Nanobody substitutions against a Photobacterium carrier domain-containing protein

Target sequence: MKGSTMNKAEIINELCQYLETEVEDFCRETHLDTSFSRLGLDSMGHVQLSAILEKHTGQEIDPTLGFDYPTINSLINHLFSTAEEPANAL

Starting nanobody: QVQLVESGGGLVQAGGSLRLSCAASGSIDGFLVRGWYRQAPGKQRELVAAIFFDGGIIYADSVKGRFTLSRDNAKNTVYLQMNSLKPEDTAVYYCNVFIRSKYWGQGTQVTVSS

Modelled complex:
């Protein structure tokens, strides 16, 4: 089982790699705060975002989470702020 | 302002079927996702089925092949057809819609006796 500890940079990288394949002109330097809706992400894209997050967290992720936290940064902030204790806190 | 009313729950024997309905009052034009969640006693609420703005439908693995989500746009209603019910499907079922925020119904009880 790869890495039991969540790695923010790895998660962001994989999300960006996926979006680079799905979203024309995606730019990780300027689009981390652009909504998935404005990026044109469809339902399969939302499902894939949740699958990426499940891979890194080891927990089931609601495939609709990207509507509650509609940017890469908001999604990441949610994941790392709601961990009961951040993986490196204690 | 949106109100959601669930109906169709009840008591059924294992192997039986129920059809849940979720009627929306108020405008849901521009919805991003509509669907069904369920919560069994002592468990977290979990997604059962959802339909996205582009018509894509997803199901929880535990219900695939047994449950079917559909909608009637003229009635502003989504349906959850639940076949081959198991005692593990016992829960309060909630519908929701997301437009700019989430709207939830009050829930409908589904009890599957063994």
């Amino acid at each position: 089982m790869k890495g039991s500890t969540m790695n923010k940079a790895e998660i962001i990288n994989e999300l960006c790699q996926y979006l680079e394949t799905e979203v024309e002109d995606f730019c990780r330097e300027t689009h981390l705060d652009t909504s998935f809706s404005r990026l044109g992400l469809d339902s399969m894209g939302h499902v894939q975002l949740s699958a990426i997050l499940e891979k890194h967290t080891g927990q089931e992720i609601d495939p609709t989470l990207g509507f509650d936290y509609p940017t890469i940064n908001s999604l990441i902030n949610h994941l790392f702020s709601t961990a009961e204790e951040p993986a490196n806190a204690l | 302002q949106v109100q959601l009313v669930e109906s169709g729950g009840g008591l059924v024997q294992a192997g039986g079927s129920l059809r849940l309905s979720c009627a929306a009052s108020g405008s849901i034009d521009g919805f991003l996702v509509r669907g069904w969640y369920r919560q069994a006693p002592g468990k977290q609420r979990e997604l059962v089925a959802a339909i996205f703005f582009d018509g894509g439908i997803i199901y929880a693995d535990s219900v695939k092949g047994r449950f079917t989500l559909s909608r009637d746009n003229a009635k502003n209603t989504v349906y959850l057809q639940m076949n081959s019910l198991k005692p593990e499907d016992t829960a309060v079922y909630y519908c929701n819609v997301f437009i700019r925020s989430k709207y939830w119904g009050q829930g409908t009880q589904v009890t599957v006796s063994s």

The site on this carrier domain-containing protein combines helical residues, including S43, H46, F67 and D68, with loop residues D42, D62, P63 and T64. Binder L32 and V33 in CDR1, F52 and F53 in CDR2, and F98 in CDR3 surround target F67. Binder Y37 hydrogen-bonds to target D62 and T64, while binder L47 and I58 rest against target P63. Numbering runs sequentially along each chain, without an antibody scheme.

All structures and binding outcomes here are computational estimates, and none has been measured. Each design is compared with the parent sequence, the best so far. Substitutions always refer to the binder.

The first design changes D to L at position 54 and G to L at position 56. Predicted affinity falls sharply, and no reliable complex emerges. D54, although close to the like-charged target D42, hydrogen-bonds to target S43, including its backbone; G56 only grazes S43. Lost hydrogen bonding or added bulk could be responsible.

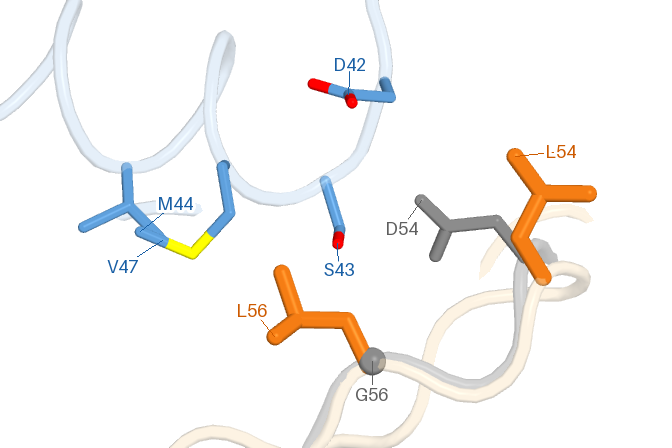
D to L at 54 and G to L at 56, overlaid on the parent pose near target D42, S43, M44 and V47, with old side chains gray, new ones orange and target residues blue. In every panel, a dashed line is a polar contact in that particular model; the text goes by what most predictions agree on, which may be fewer bonds.

With F to S at position 53, the design scores below the parent sequence. F53 lies against target D42 and F67, whereas the serine variant has no dependable placement. A small polar side chain probably cannot replace the ring's broad surface.

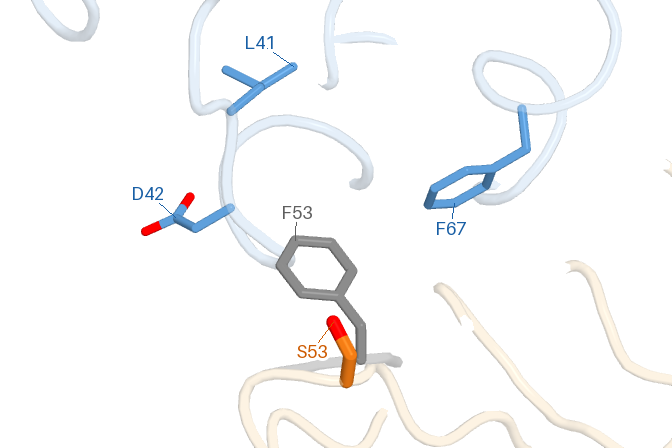
F to S at 53, with target L41, D42 and F67.

Pairing L to I at position 32 with R to M at position 34 gives a large predicted loss. L32 touches target F67, and R34 has no lasting target contact. The new binding mode is uncertain, and either altered packing or a change within the nanobody could account for it.

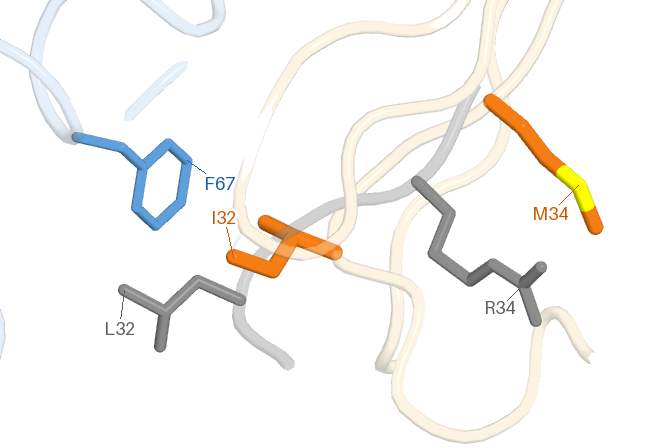
L to I at 32 and R to M at 34, with target F67.

Changing F to N at position 52 lowers predicted affinity steeply. The ring spans target S43, H46 and F67, and with asparagine the model cannot settle on a complex. The shorter, polar amide likely leaves this space poorly filled.

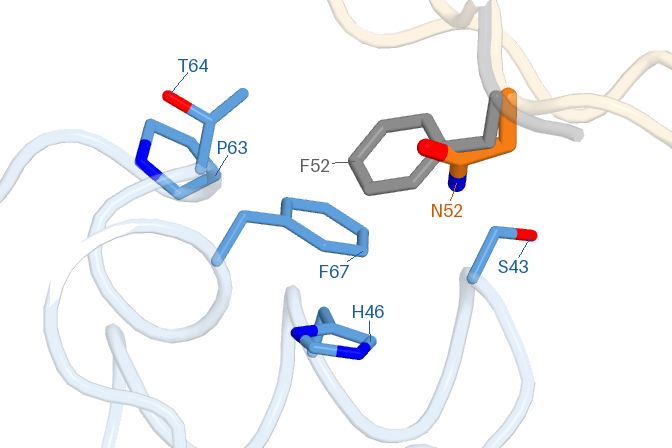
F to N at 52, overlaid on the parent pose among target S43, H46, P63, T64 and F67.

The design with L to V at position 32 scores far below the parent sequence. Leucine reaches target F67, but valine yields no trustworthy pose. Hydrophobicity alone seems insufficient. Valine and the earlier isoleucine both branch next to the backbone, a shape that may fit badly here.

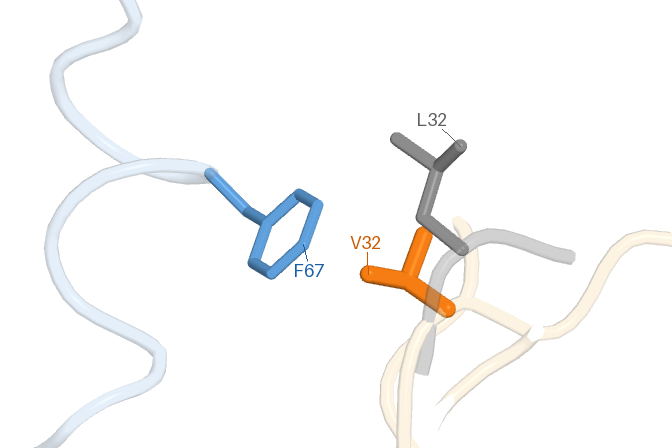
L to V at 32, beside target F67.

For V to A at position 33, predicted affinity is essentially unchanged. Valine packs against target T64 and F67, while alanine only brushes them, so that packing appears to contribute little. The starting nanobody remains the parent sequence.

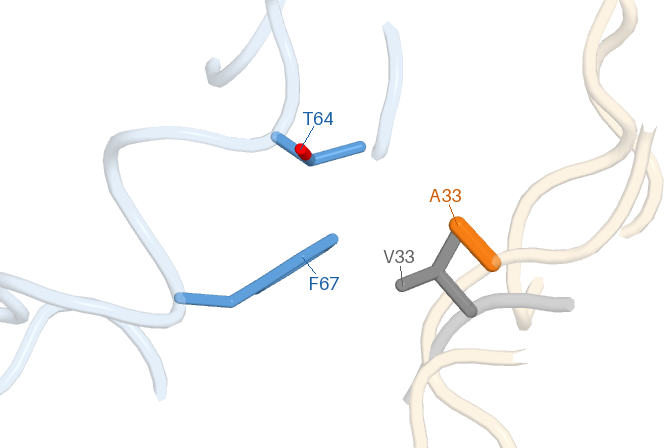
V to A at 33, with target T64 and F67.

Next come F to Y at position 98 and I to L at position 99, and predicted affinity rises. Y98 keeps the ring's contacts with target F67 and D68, reaches T64, and hydrogen-bonds to the F67 and D68 backbone and to the D68 side chain. Binder F52 loses contact with target H46. Position 99 has no consistent target contact before or after, making the new hydroxyl the likelier cause, though it is not tested alone. Both substitutions enter the parent sequence.

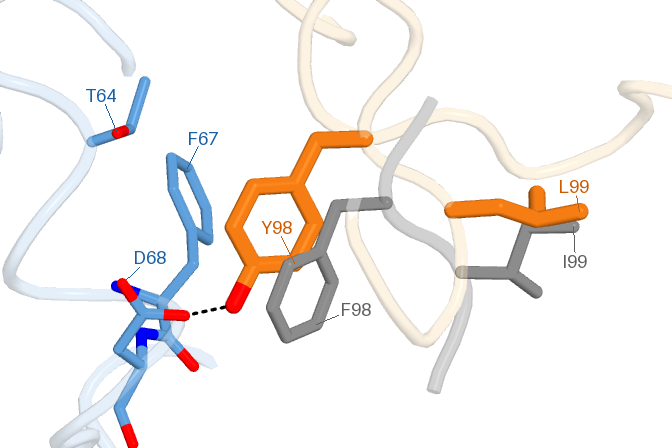
F to Y at 98 and I to L at 99, with target T64, F67 and D68.

Combining L to N at position 32 with F to S at position 53 brings a predicted loss. N32 still meets target F67, but S53 gives up the ring's contacts with D42 and F67. Binder F52 regains target H46, while Y98 loses its hydrogen bond to the target D68 side chain. The result agrees with the earlier serine design, leaving asparagine's share unclear.

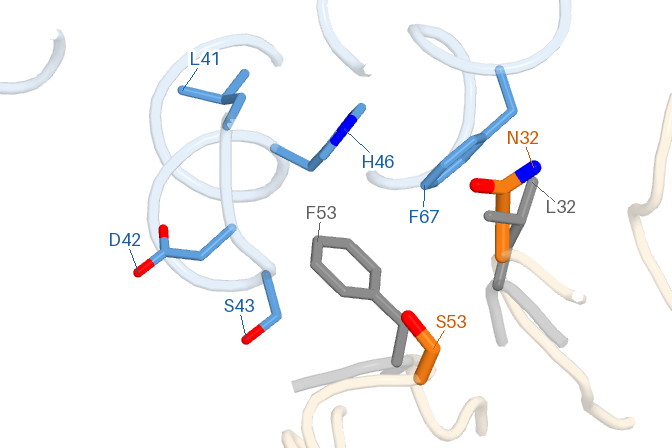
F to S at 53 and L to N at 32, with target L41, D42, S43, H46 and F67.

With L to F at position 32 and F to P at position 53, predicted affinity drops far below that of the parent sequence. Both original residues touch target F67, and the variant cannot be placed with confidence. Proline removes a ring contact and constrains CDR2, while F32 could crowd its neighbors.

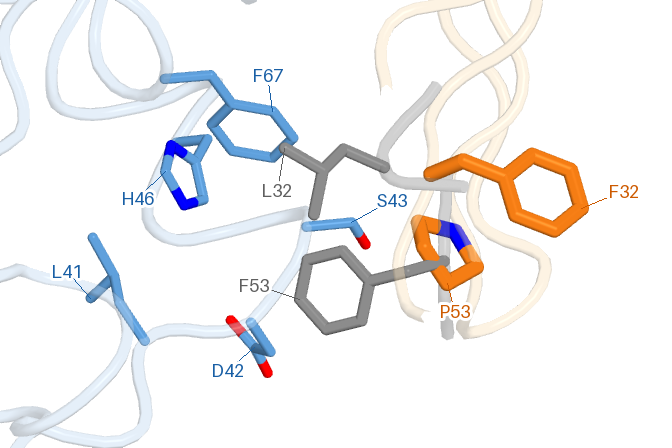
F to P at 53 and L to F at 32, with target L41, D42, S43, H46 and F67.

A design carrying G to P at position 56 scores below the parent sequence. Both residues merely skim target S43, so contacts do not explain the loss. Glycine may allow a loop shape that proline resists.

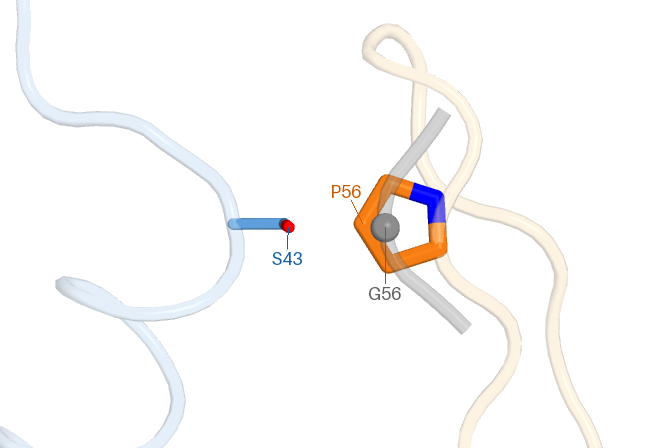
G to P at 56, near target S43.

Substituting Y to Q at position 98 and K to Y at position 102 produces a steep predicted loss, with no credible complex. The pair removes the ring beside target T64, F67 and D68 along with the K102 salt bridge to D68. Glutamine can hydrogen-bond but has no aromatic face, and tyrosine has no positive charge, so either could matter.

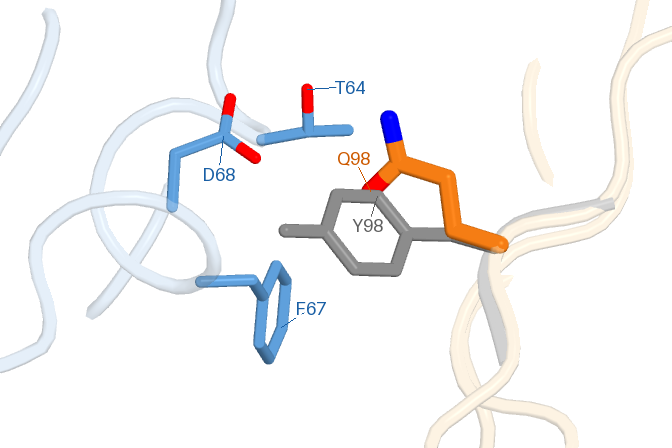
Y to Q at 98, overlaid on the parent pose with target T64, F67 and D68.

Predicted affinity falls with V to Y at position 33. Tyrosine contacts target T64 and F67 as valine does, and binder F52 picks up target P63 and T64. The added contacts bring no benefit, perhaps because the bulky ring disturbs packing in a position where alanine suffices.

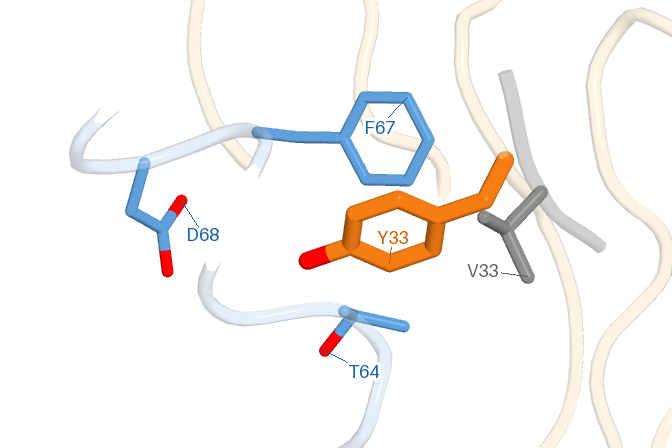
V to Y at 33, with target T64, F67 and D68.

The design with D to F at position 54 and Y to K at position 98 scores far below the parent sequence. Its pose is unresolved. F54 cannot reproduce aspartate's side-chain hydrogen bonding to target S43, and K98, although complementary in charge to target D68, offers no ring to F67. Their effects cannot be separated.

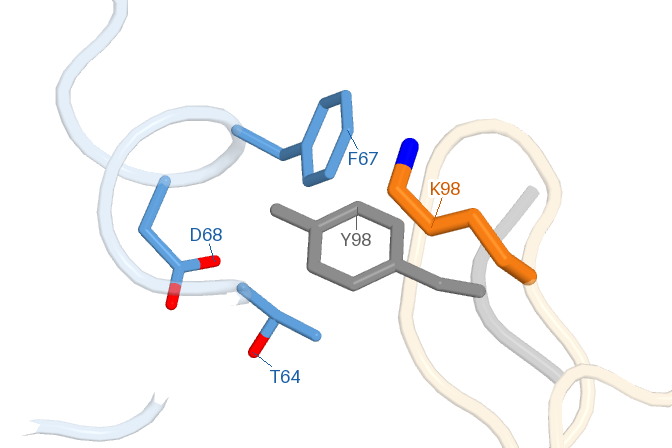
Y to K at 98, overlaid on the parent pose with target T64, F67 and D68.

Changing V to N at position 33 and D to R at position 54 lowers predicted affinity greatly. Arginine might seem suited to target D42, yet no reliable complex forms in the model. The short aspartate's hydrogen bonds to target S43 may outweigh its charge repulsion, though placing polar N33 beside target T64 and F67 could also be costly.

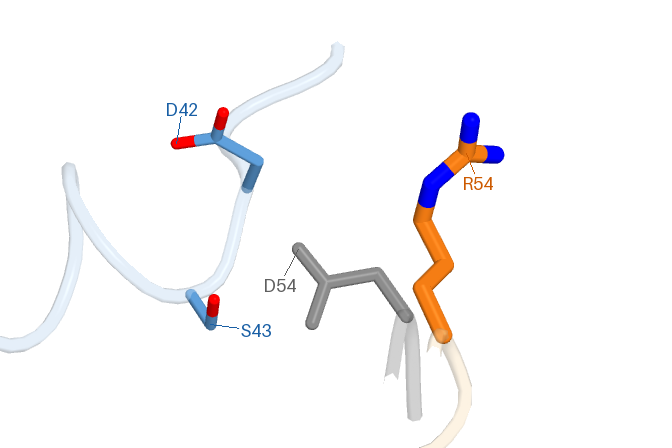
D to R at 54, overlaid on the parent pose near target D42 and S43.

With L to M at position 32 and F to T at position 53, there is a large predicted loss. M32 maintains contact with target F67 and binder F52 recovers target H46, but T53 holds neither D42 nor F67. This again suggests a need for the ring at 53, although methionine may contribute to the loss.

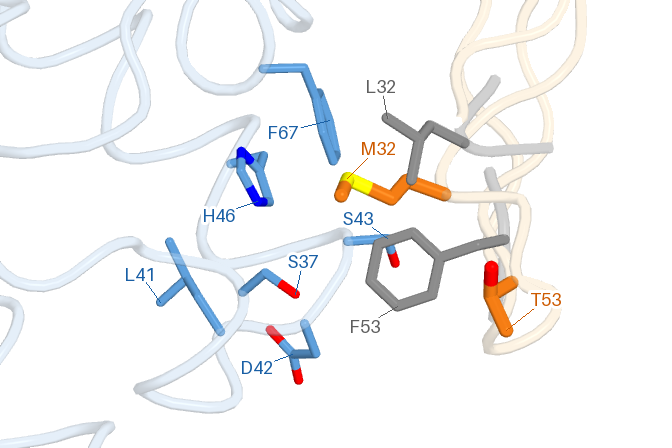
F to T at 53 and L to M at 32, with target S37, L41, D42, S43, H46 and F67.

The design with L to K at position 32 and S to T at position 101 scores above the parent sequence. K32 packs against target F67 as leucine does, and neither residue at 101 engages the target consistently. Lysine's long, unbranched chain may suit the ring, and its charge the acidic target, but the contacts neither explain the gain nor assign it to one substitution. Both are carried forward.

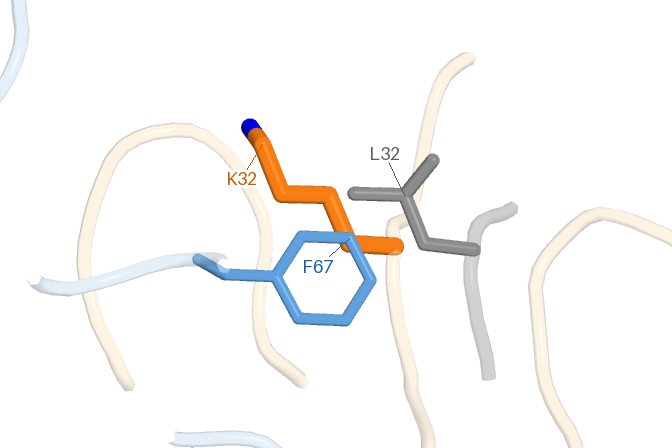
L to K at 32, beside target F67.

Substituting K to R at position 102 raises predicted affinity. Arginine preserves the salt bridge to target D68, packs against that residue, and adds hydrogen bonds to target T64, including its backbone. Binder Y37 also regains a hydrogen bond to T64, while Y98 lets go of D68. The broad guanidinium group probably helps by linking D68 and T64 at once. This substitution is kept.

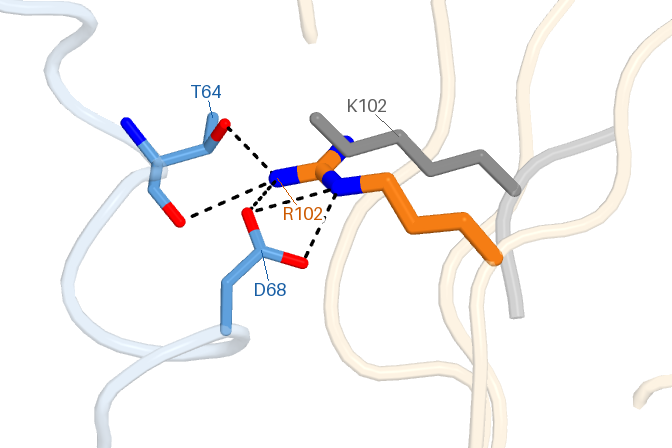
K to R at 102, with target T64 and D68.

The best design carries K32, Y98, L99, T101 and R102. It scores far above the starting nanobody and has a confidently predicted interface.

Final nanobody: QVQLVESGGGLVQAGGSLRLSCAASGSIDGFKVRGWYRQAPGKQRELVAAIFFDGGIIYADSVKGRFTLSRDNAKNTVYLQMNSLKPEDTAVYYCNVYLRTRYWGQGTQVTVSS

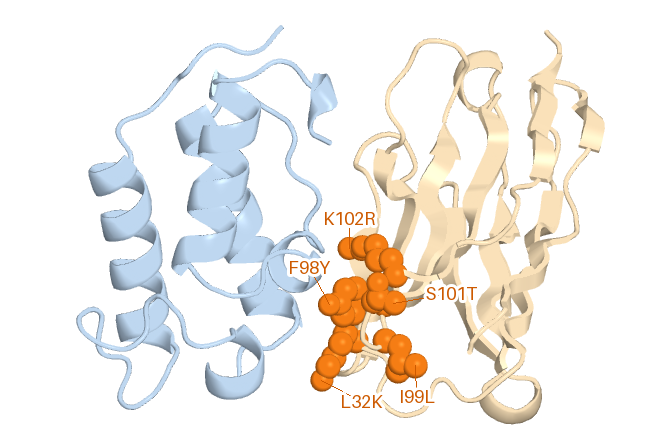
The final complex, with the target pale blue, the binder pale orange and side chains that differ from the start as orange spheres.

For this target, the predictions favor a binder that surrounds F67 with aromatic rings and hydrogen-bonds to the polar groups nearby. That means phenylalanine at binder positions 52 and 53, tyrosine at 98 to pack against target F67 and bond to its backbone, and arginine at 102 to join target T64 and D68. Binder D54 appears worth keeping for target S43, although it is never changed alone. Lysine or leucine fits at 32, valine or alanine at 33, and glycine at 56. Binder Y37, L47 and I58 cover target D62, P63 and T64, but alternatives there are untested.

The predictions disfavor small polar replacements for the CDR2 rings, valine at 32, tyrosine at 33 and proline at 56. Designs that remove the ring at 98 or the aspartate at 54 also fare poorly, always alongside another substitution and even when a positive charge is introduced near an acidic target residue.